Q: How can an antibody grip a small protein whose surface mixes charged side chains, hydrophobic ones and backbone that needs hydrogen-bond partners? The target is a DUF2922 domain-containing protein from Bacillaceae, possibly just one domain of it.

Target sequence: MPYHIKVYVIGREQPIYESIRDDGDVNKAAKSIDGALTENKIVSFGVMKEDEVLVRSENVTHVEITETSKS

Starting antibody Fv: VH: QVQLVQSGAEVKKPGASVKLSCKASGYTFDDYFIHWVRQAPGQSLEWLGWINPYKGSTQYSQKFQDRVTITRDTSARTSYMELSSLRSGDTAVYFCARLPSYSHNGALGYWGKGTLVTVSS VL: DIQMTQSPDSLAVSLGERATINCKSSQSIFNEVAGVDVLAWYQQKPGQPPKVLIYWVSYRASGVPDRFSASGSGTDFTLTISSLQAADVAVYYCHQSEDDPWTFGQGTKVEIK

This is the structural model for those sequences.
Amino acid sequence: MPYHIKVYVIGREQPIYESIRDDGDVNKAAKSIDGALTENKIVSFGVMKEDEVLVRSENVTHVEITETSKS
Amino acid sequence: QVQLVQSGAEVKKPGASVKLSCKASGYTFDDYFIHWVRQAPGQSLEWLGWINPYKGSTQYSQKFQDRVTITRDTSARTSYMELSSLRSGDTAVYFCARLPSYSHNGALGYWGKGTLVTVSS
Amino acid sequence: DIQMTQSPDSLAVSLGERATINCKSSQSIFNEVAGVDVLAWYQQKPGQPPKVLIYWVSYRASGVPDRFSASGSGTDFTLTISSLQAADVAVYYCHQSEDDPWTFGQGTKVEIK
């Protein structure tokens, strides 16, 4: 199932990072992101617009993970 | 510039322990995991584990977890790896390494020169 | 544990010719945080630590010549040296960093024919 990830930080209304993943398990993604934010001071969310997005874990307010089903 | 300076070569007898050091410089020590990887003569690389210097937490390869201990001394900006109950199969070059960014998962871009540990009777 | 299997174990290629190394993982190495397969390629010369060539399947590390390229998806990955140079004689390793323990392929020795 395709899904959409949005990462939000303190002081911004727009997500600092967003990505559409072609297929995957949203529960696995949620567990992986939670683990990364818990263990690391800074998390890399891969590449957005050809740049790596680094986020300080303490500044993340929430992460939205939404399955997308309509083409 | 990032540098990982490792301790000198060791010769040990079977059954002994060895404690190797990896002194970091050129970056904020607490911000990056340190990984330990070994390579026996003529063999591939074998991951031993990592330490999160910020939390002090560790993860070990199941193969080594009852013999390996990875620690750090934040004030000395140094990680240590201790391997106990040595056997001839533990003869290898032991590397410490770090990722080039804060990423938890990725390539090990900075390596120490390695420390040769020889276990012989 | 995720097993990484390289082929061939050794490869002899004439100067200026193409060298191709394959790597297969025993299961998916897709990392949900990074949004990529966490596959790297290393070059190692005698007496030296490994040197990163490629990370995240196809991203060339800084300072690596563009004759090195890589691709792959799922469990099948490829490193290509488009025009072999004398300096490229080395052992090459693939590596996954998705799951603990992190594992390396057994290595591919590249020689000049």
């Amino acid at each position: 199932m395709p899904y959409h990830i949005k990462v939000y930080v303190i002081g911004r209304e727009q997500p600092i990072y967003e990505s559409i993943r072609d297929d995957g398990d949203v529960n696995k993604a949620a567990k992986s992101i939670d683990g990364a934010l818990t263990e690391n001071k800074i998390v890399s969310f891969g590449v957005m617009k050809e740049d790596e997005v680094l986020v300080r874990s303490e500044n993340v307010t929430h992460v939205e993970i939404t399955e997308t089903s309509k083409s | 510039q990032v540098q990982l300076v490792q301790s000198g070569a060791e010769v040990k007898k079977p059954g002994a322990s060895v404690k190797l050091s990896c002194k970091a410089s050129g970056y904020t020590f607490d911000d990056y995991f340190i990984h330990w990887v070994r390579q026996a003569p003529g063999q591939s690389l074998e991951w031993l584990g990592w330490i999160n210097p910020y939390k002090g937490s560790t993860q070990y390869s199941q193969k080594f977890q009852d013999r390996v201990t990875i620690t750090r001394d934040t004030s000395a900006r140094t990680s240590y790896m201790e391997l106990s109950s040595l056997r001839s199969g533990d003869t290898a070059v032991y590397f410490c390494a770090r990722l080039p960014s804060y990423s938890h998962n990725g390539a090990l871009g900075y390596w120490g020169k390695g420390t040769l540990v020889t276990v012989s009777s | 544990d995720i097993q990484m299997t390289q082929s061939p174990d050794s490869l002899a290629v004439s100067l200026g010719e193409r060298a191709t190394i394959n790597c297969k993982s025993s299961q998916s190495i897709f990392n949900e945080v990074a949004g990529v397969d966490v596959l790297a390629w290393y070059q190692q010369k005698p007496g030296q630590p490994p040197k990163v060539l490629i990370y995240w399947v196809s991203y060339r590390a800084s300072g690596v010549p563009d004759r090195f390229s890589a691709s792959g998806s799922g469990t099948d990955f490829t490193l290509t040296i488009s025009s072999l140079q004398a300096a490229d004689v080395a052992v090459y390793y693939c590596h996954q960093s998705e799951d603990d323990p992190w594992t390396f392929g057994q290595g591919t020795k590249v020689e000049i024919k």

A: Each kind of surface calls for different chemistry. Every structure and binding effect here is computed, not measured. HC and LC mark the antibody's heavy and light chains, each numbered sequentially, and the baseline is the best design so far.

Q: Is LC G35N, in CDR-L1, predicted to make the antibody stick better?

A: The starting design has no reliable pose, so the glycine's contacts are unknown. Yes, predicted binding improves, and the edit stays. Asparagine lies against target R21, perhaps giving the loop a foothold.

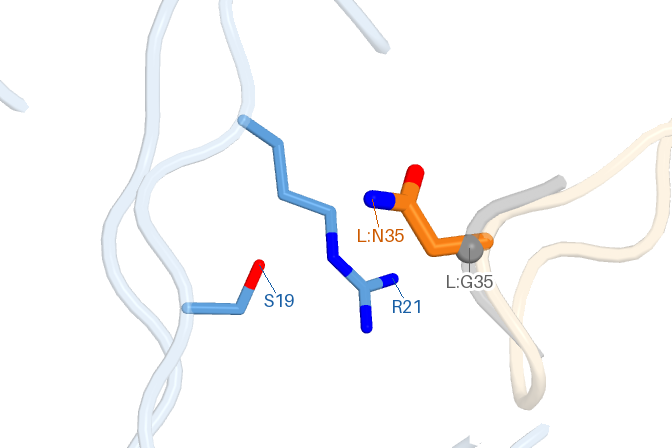
LC G35N near target S19 and R21, with the old side chain gray, the new one orange and target residues blue. These views use one predicted model apiece and draw its polar contacts as dashes; the description keeps to bonds found in a majority of the models.

Q: In which direction does LC V38A push predicted binding?

A: This CDR-L1 valine makes no lasting target contact. Predicted binding moves upward, so the edit is kept. Alanine makes none either, leaving the gain unexplained.

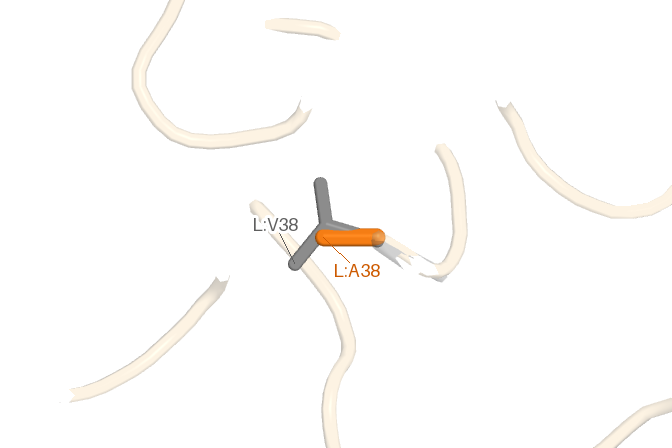
LC V38A, with no target residue near enough to draw.

Q: Is LC E32Y predicted to bind better or worse than the baseline?

A: The CDR-L1 glutamate rests on target K28 and A29, and its backbone hydrogen-bonds to R21. Better, by prediction, and tyrosine is carried forward. It keeps those contacts, adds target Y3 and G24, and hydrogen-bonds to the D25 backbone. A broad ring with a polar tip seems to suit this patch.

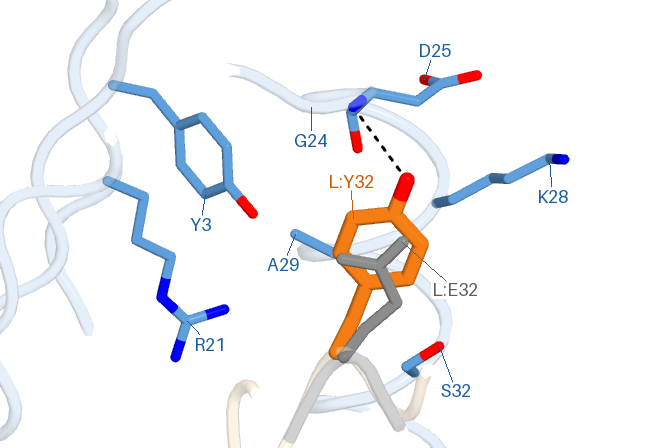
LC E32Y among target Y3, R21, G24, D25, K28 and A29.

Q: I'm deciding whether to order LC W102Y. Better or worse?

A: This CDR-L3 tryptophan has no consistent target contact. Neither: predicted binding is about the same, and the baseline stands. Tyrosine also lacks a partner, and new HC contacts with target A36 and E52 bring no evident benefit.

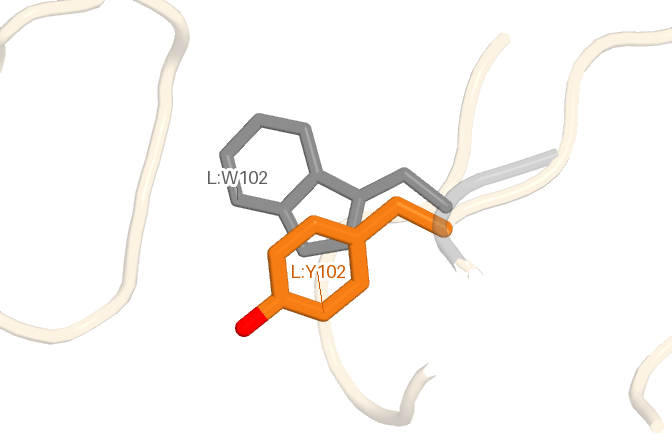
LC W102Y, with no target residue close enough to show.

Q: I need something at least as good as the baseline. Does LC V33A clear that bar?

A: The CDR-L1 valine nestles against target S32, I33, A36 and F45. No, it is predicted to fall far short. Alanine gains a backbone hydrogen bond to S32 but loses A36 and F45, while LC Y32 loses its bond to target D25. This largely hydrophobic patch probably needs valine's bulk.

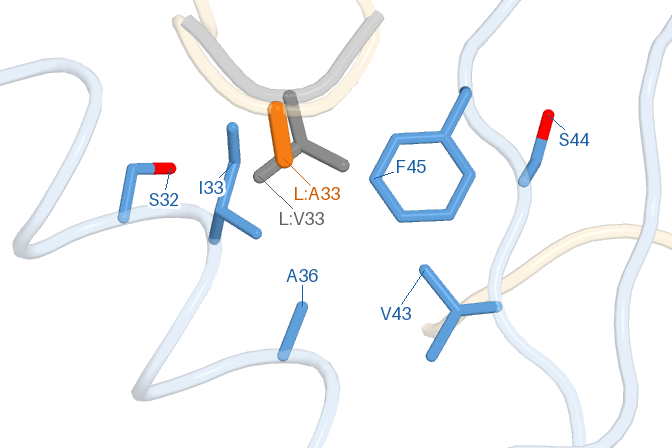
LC V33A beside target S32, I33, A36 and F45.

Q: What's the verdict on LC N35G?

A: This removes the asparagine lying against target R21. Unfavorable, with weaker predicted binding. Glycine only grazes R21, and LC Y32 loses its bond to target D25. Asparagine may steady the loop as well as supplying contact.

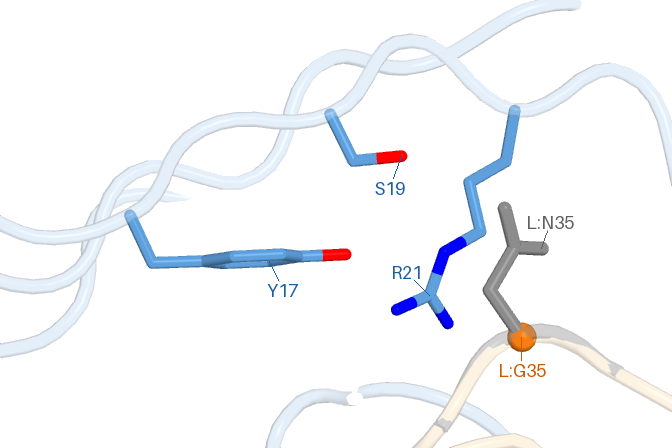
LC N35G near target Y17, S19 and R21.

Q: Is HC Y54R expected to strengthen the grip?

A: This CDR-H2 tyrosine leans on target K41. No, modelled binding worsens. Arginine merely brushes target T38 through K41, and HC D31 loses its salt bridge with target R56. A positive charge is probably a poor neighbor for lysine.

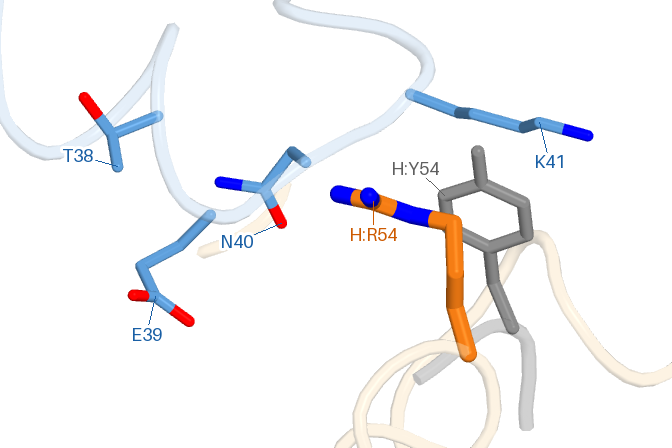
HC Y54R beside target T38, E39, N40 and K41.

Q: Which way does HC S101R/LC Y32E move computed binding?

A: The CDR-H3 serine has no regular partner, while the tyrosine spans target Y3, G24, K28 and A29 and bonds to D25. Downward, in the prediction. Arginine forms a salt bridge with target E52, and glutamate one with K28, but the Y3, G24 and D25 contacts vanish. Losing tyrosine is the likely cost, given the earlier round, though the arginine's own effect is unknown.

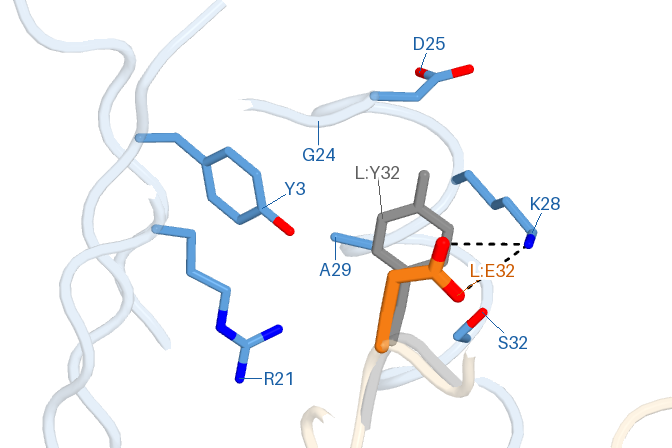
LC Y32E among target Y3, R21, G24, D25, K28 and A29.

Q: Is HC Y54K/K55H expected to bind better or worse?

A: In CDR-H2, the tyrosine touches target K41, and the lysine rests on E39 and hydrogen-bonds to the T38 backbone. Worse than the baseline, as computed. The new lysine sits near the like charge of K41, histidine finds no stable contact, and HC N52 loses its bond to the target E39 backbone. Either edit could be responsible.

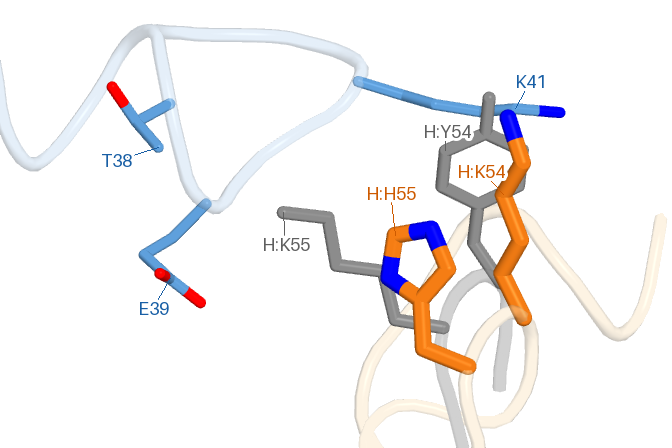
HC Y54K/K55H near target T38, E39 and K41.

Q: Before I order LC N31D/W56S, is it better or worse?

A: The CDR-L1 asparagine has no settled target contact; the CDR-L2 tryptophan covers target G46, V47 and E52. Better: predicted binding improves, and both edits stay. Aspartate also lacks a partner and serine hardly reaches V47, but LC V33 gains a backbone-to-backbone hydrogen bond with target G46, while losing A36. Removing bulk may let CDR-L1 settle differently, though neither edit can be credited alone.

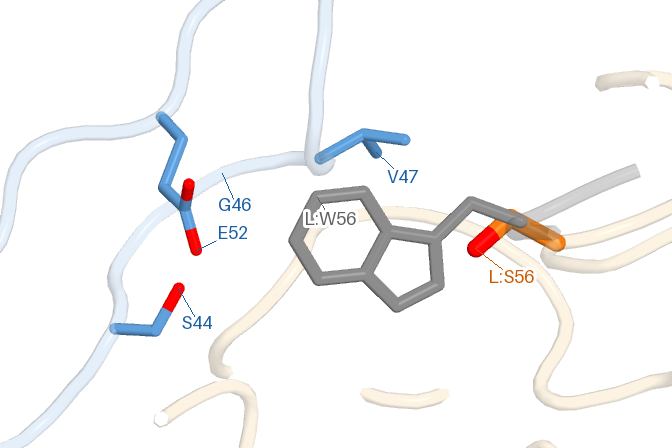
LC W56S near target S44, G46, V47 and E52.

Q: Is HC H104K at least as good as the baseline?

A: This CDR-H3 histidine does not consistently touch the target. Yes, it is predicted to match the baseline, which stays unchanged. Lysine finds no partner either, although HC P100 now meets target M48.

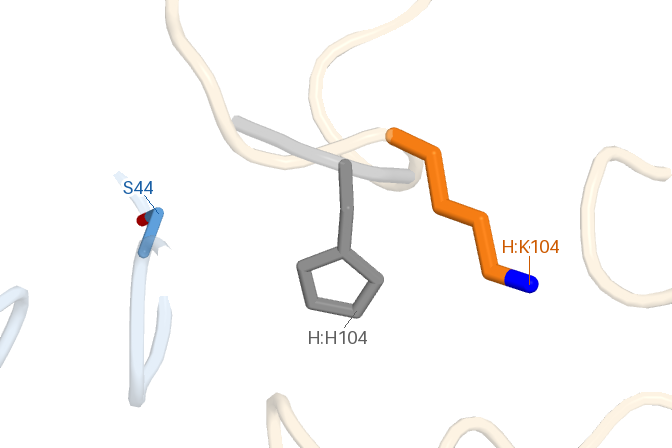
HC H104K near target S44.

Q: What's the verdict on LC Y32L?

A: The tyrosine lies across target Y3, G24, D25, K28 and A29, with hydrogen bonds to R21 and D25. Strongly unfavorable, with far weaker predicted binding. No trustworthy pose emerges, so leucine's contacts cannot be read. The missing ring and hydroxyl are plausible causes.

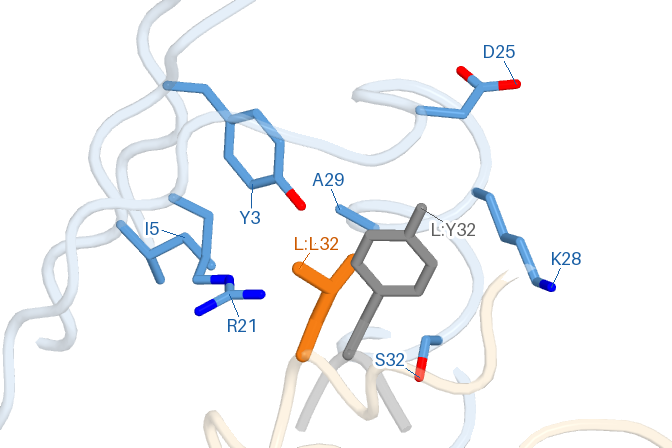
LC Y32L among target Y3, I5, R21, D25, K28 and A29.

Q: Is LC Y55M predicted to make it stick better?

A: This framework tyrosine touches target M48 and hydrogen-bonds to its backbone. Yes, computed binding improves, and the edit is kept. Methionine retains the contact without the bond. LC A34 now pairs backbones with target V47, and LC Y59 reaches target M48 and K49. A flexible side chain may let that target loop fit more closely.

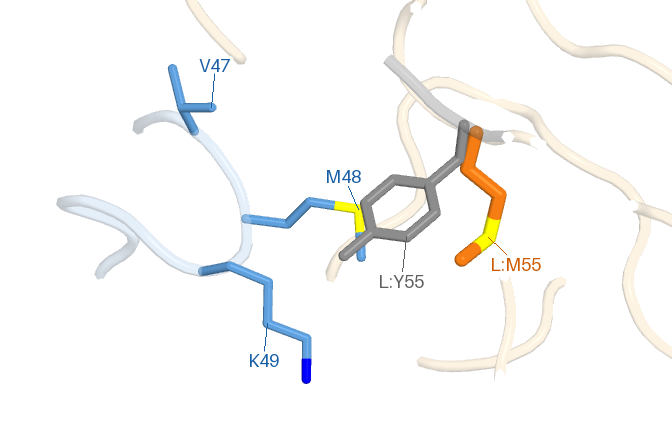
LC Y55M beside target V47, M48 and K49.

Q: In which direction does HC Y102G push modelled binding?

A: The CDR-H3 tyrosine sits on target I42 and L54. Predicted binding goes down. Glycine scarcely touches them, and the newly gained LC A34 and Y59 contacts disappear. These hydrophobic strand residues apparently benefit from a large side chain covering them.

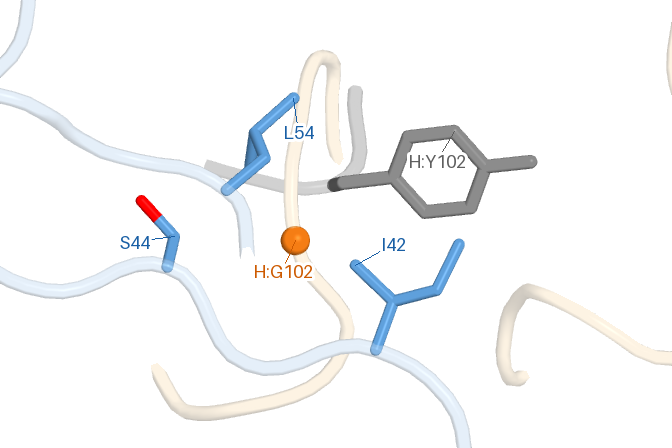
HC Y102G near target I42, S44 and L54.

Q: Is LC Y32I predicted to bind better or worse?

A: The tyrosine still covers target Y3, G24, K28 and A29 and bonds to R21 and D25. Far worse than the baseline, by prediction. Isoleucine touches target I5, R21 and A29 but makes neither hydrogen bond, and LC N35 loses target R21. As with leucine, hydrophobicity alone seems insufficient.

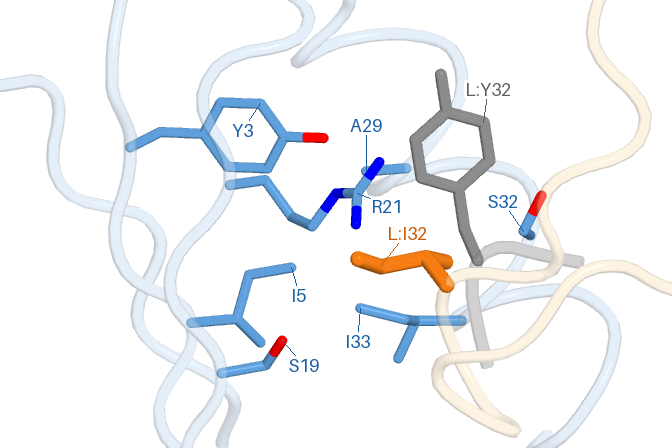
LC Y32I among target Y3, I5, R21, A29 and I33.

Q: I'm considering ordering HC S57T. Better or worse?

A: This CDR-H2 serine hydrogen-bonds to target E39. Neither: expected binding is about the same, so serine stays. Threonine preserves the bond, suggesting that the extra methyl matters little.

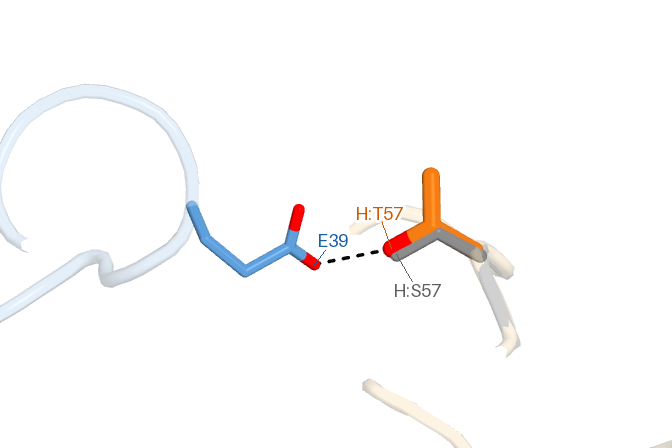
HC S57T beside target E39.

Q: Does HC N52T at least match the baseline?

A: This CDR-H2 asparagine hydrogen-bonds to both the side chain and backbone of target E39. No, predicted binding falls far short. Threonine makes neither bond, and HC K55 loses its salt bridge with target E39. The amide's reach and geometry probably organize this cluster.

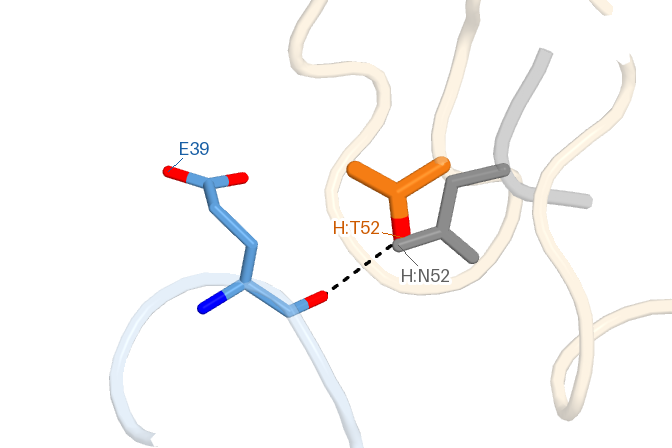
HC N52T beside target E39.

Q: Which design comes out best?

A: The one carrying LC N31D/E32Y/G35N/V38A/Y55M/W56S, with HC unchanged. It is predicted to bind far better than the start, with a confidently modelled interface.

Final sequence: VH: QVQLVQSGAEVKKPGASVKLSCKASGYTFDDYFIHWVRQAPGQSLEWLGWINPYKGSTQYSQKFQDRVTITRDTSARTSYMELSSLRSGDTAVYFCARLPSYSHNGALGYWGKGTLVTVSS VL: DIQMTQSPDSLAVSLGERATINCKSSQSIFDYVANVDALAWYQQKPGQPPKVLIMSVSYRASGVPDRFSASGSGTDFTLTISSLQAADVAVYYCHQSEDDPWTFGQGTKVEIK

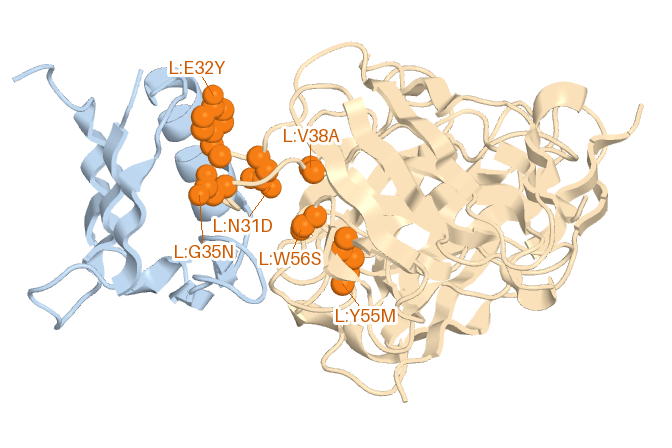
The final complex, with the target pale blue, the antibody pale orange and side chains that differ from the start as orange spheres.

Q: What does this target want from a binder?

A: On LC, the predictions favor tyrosine at 32, reaching the target D25 backbone, valine at 33 against target I33 and F45, and asparagine at 35 against target R21. They also favor methionine at LC 55 beside target M48, with LC V33 and A34 pairing backbones with target G46 and V47, and LC Y59 covering target V47 through E50.

On HC, they favor surrounding target E39 with the N52 amide, the K55 charge and a small hydroxyl side chain at 57. HC Y54 should stay against target K41, and HC Y102 over target I42 and L54.

They argue against aliphatic or acidic replacements for LC Y32, shrinking LC V33, LC N35 or HC Y102, threonine at HC 52, and positive charge at HC 54.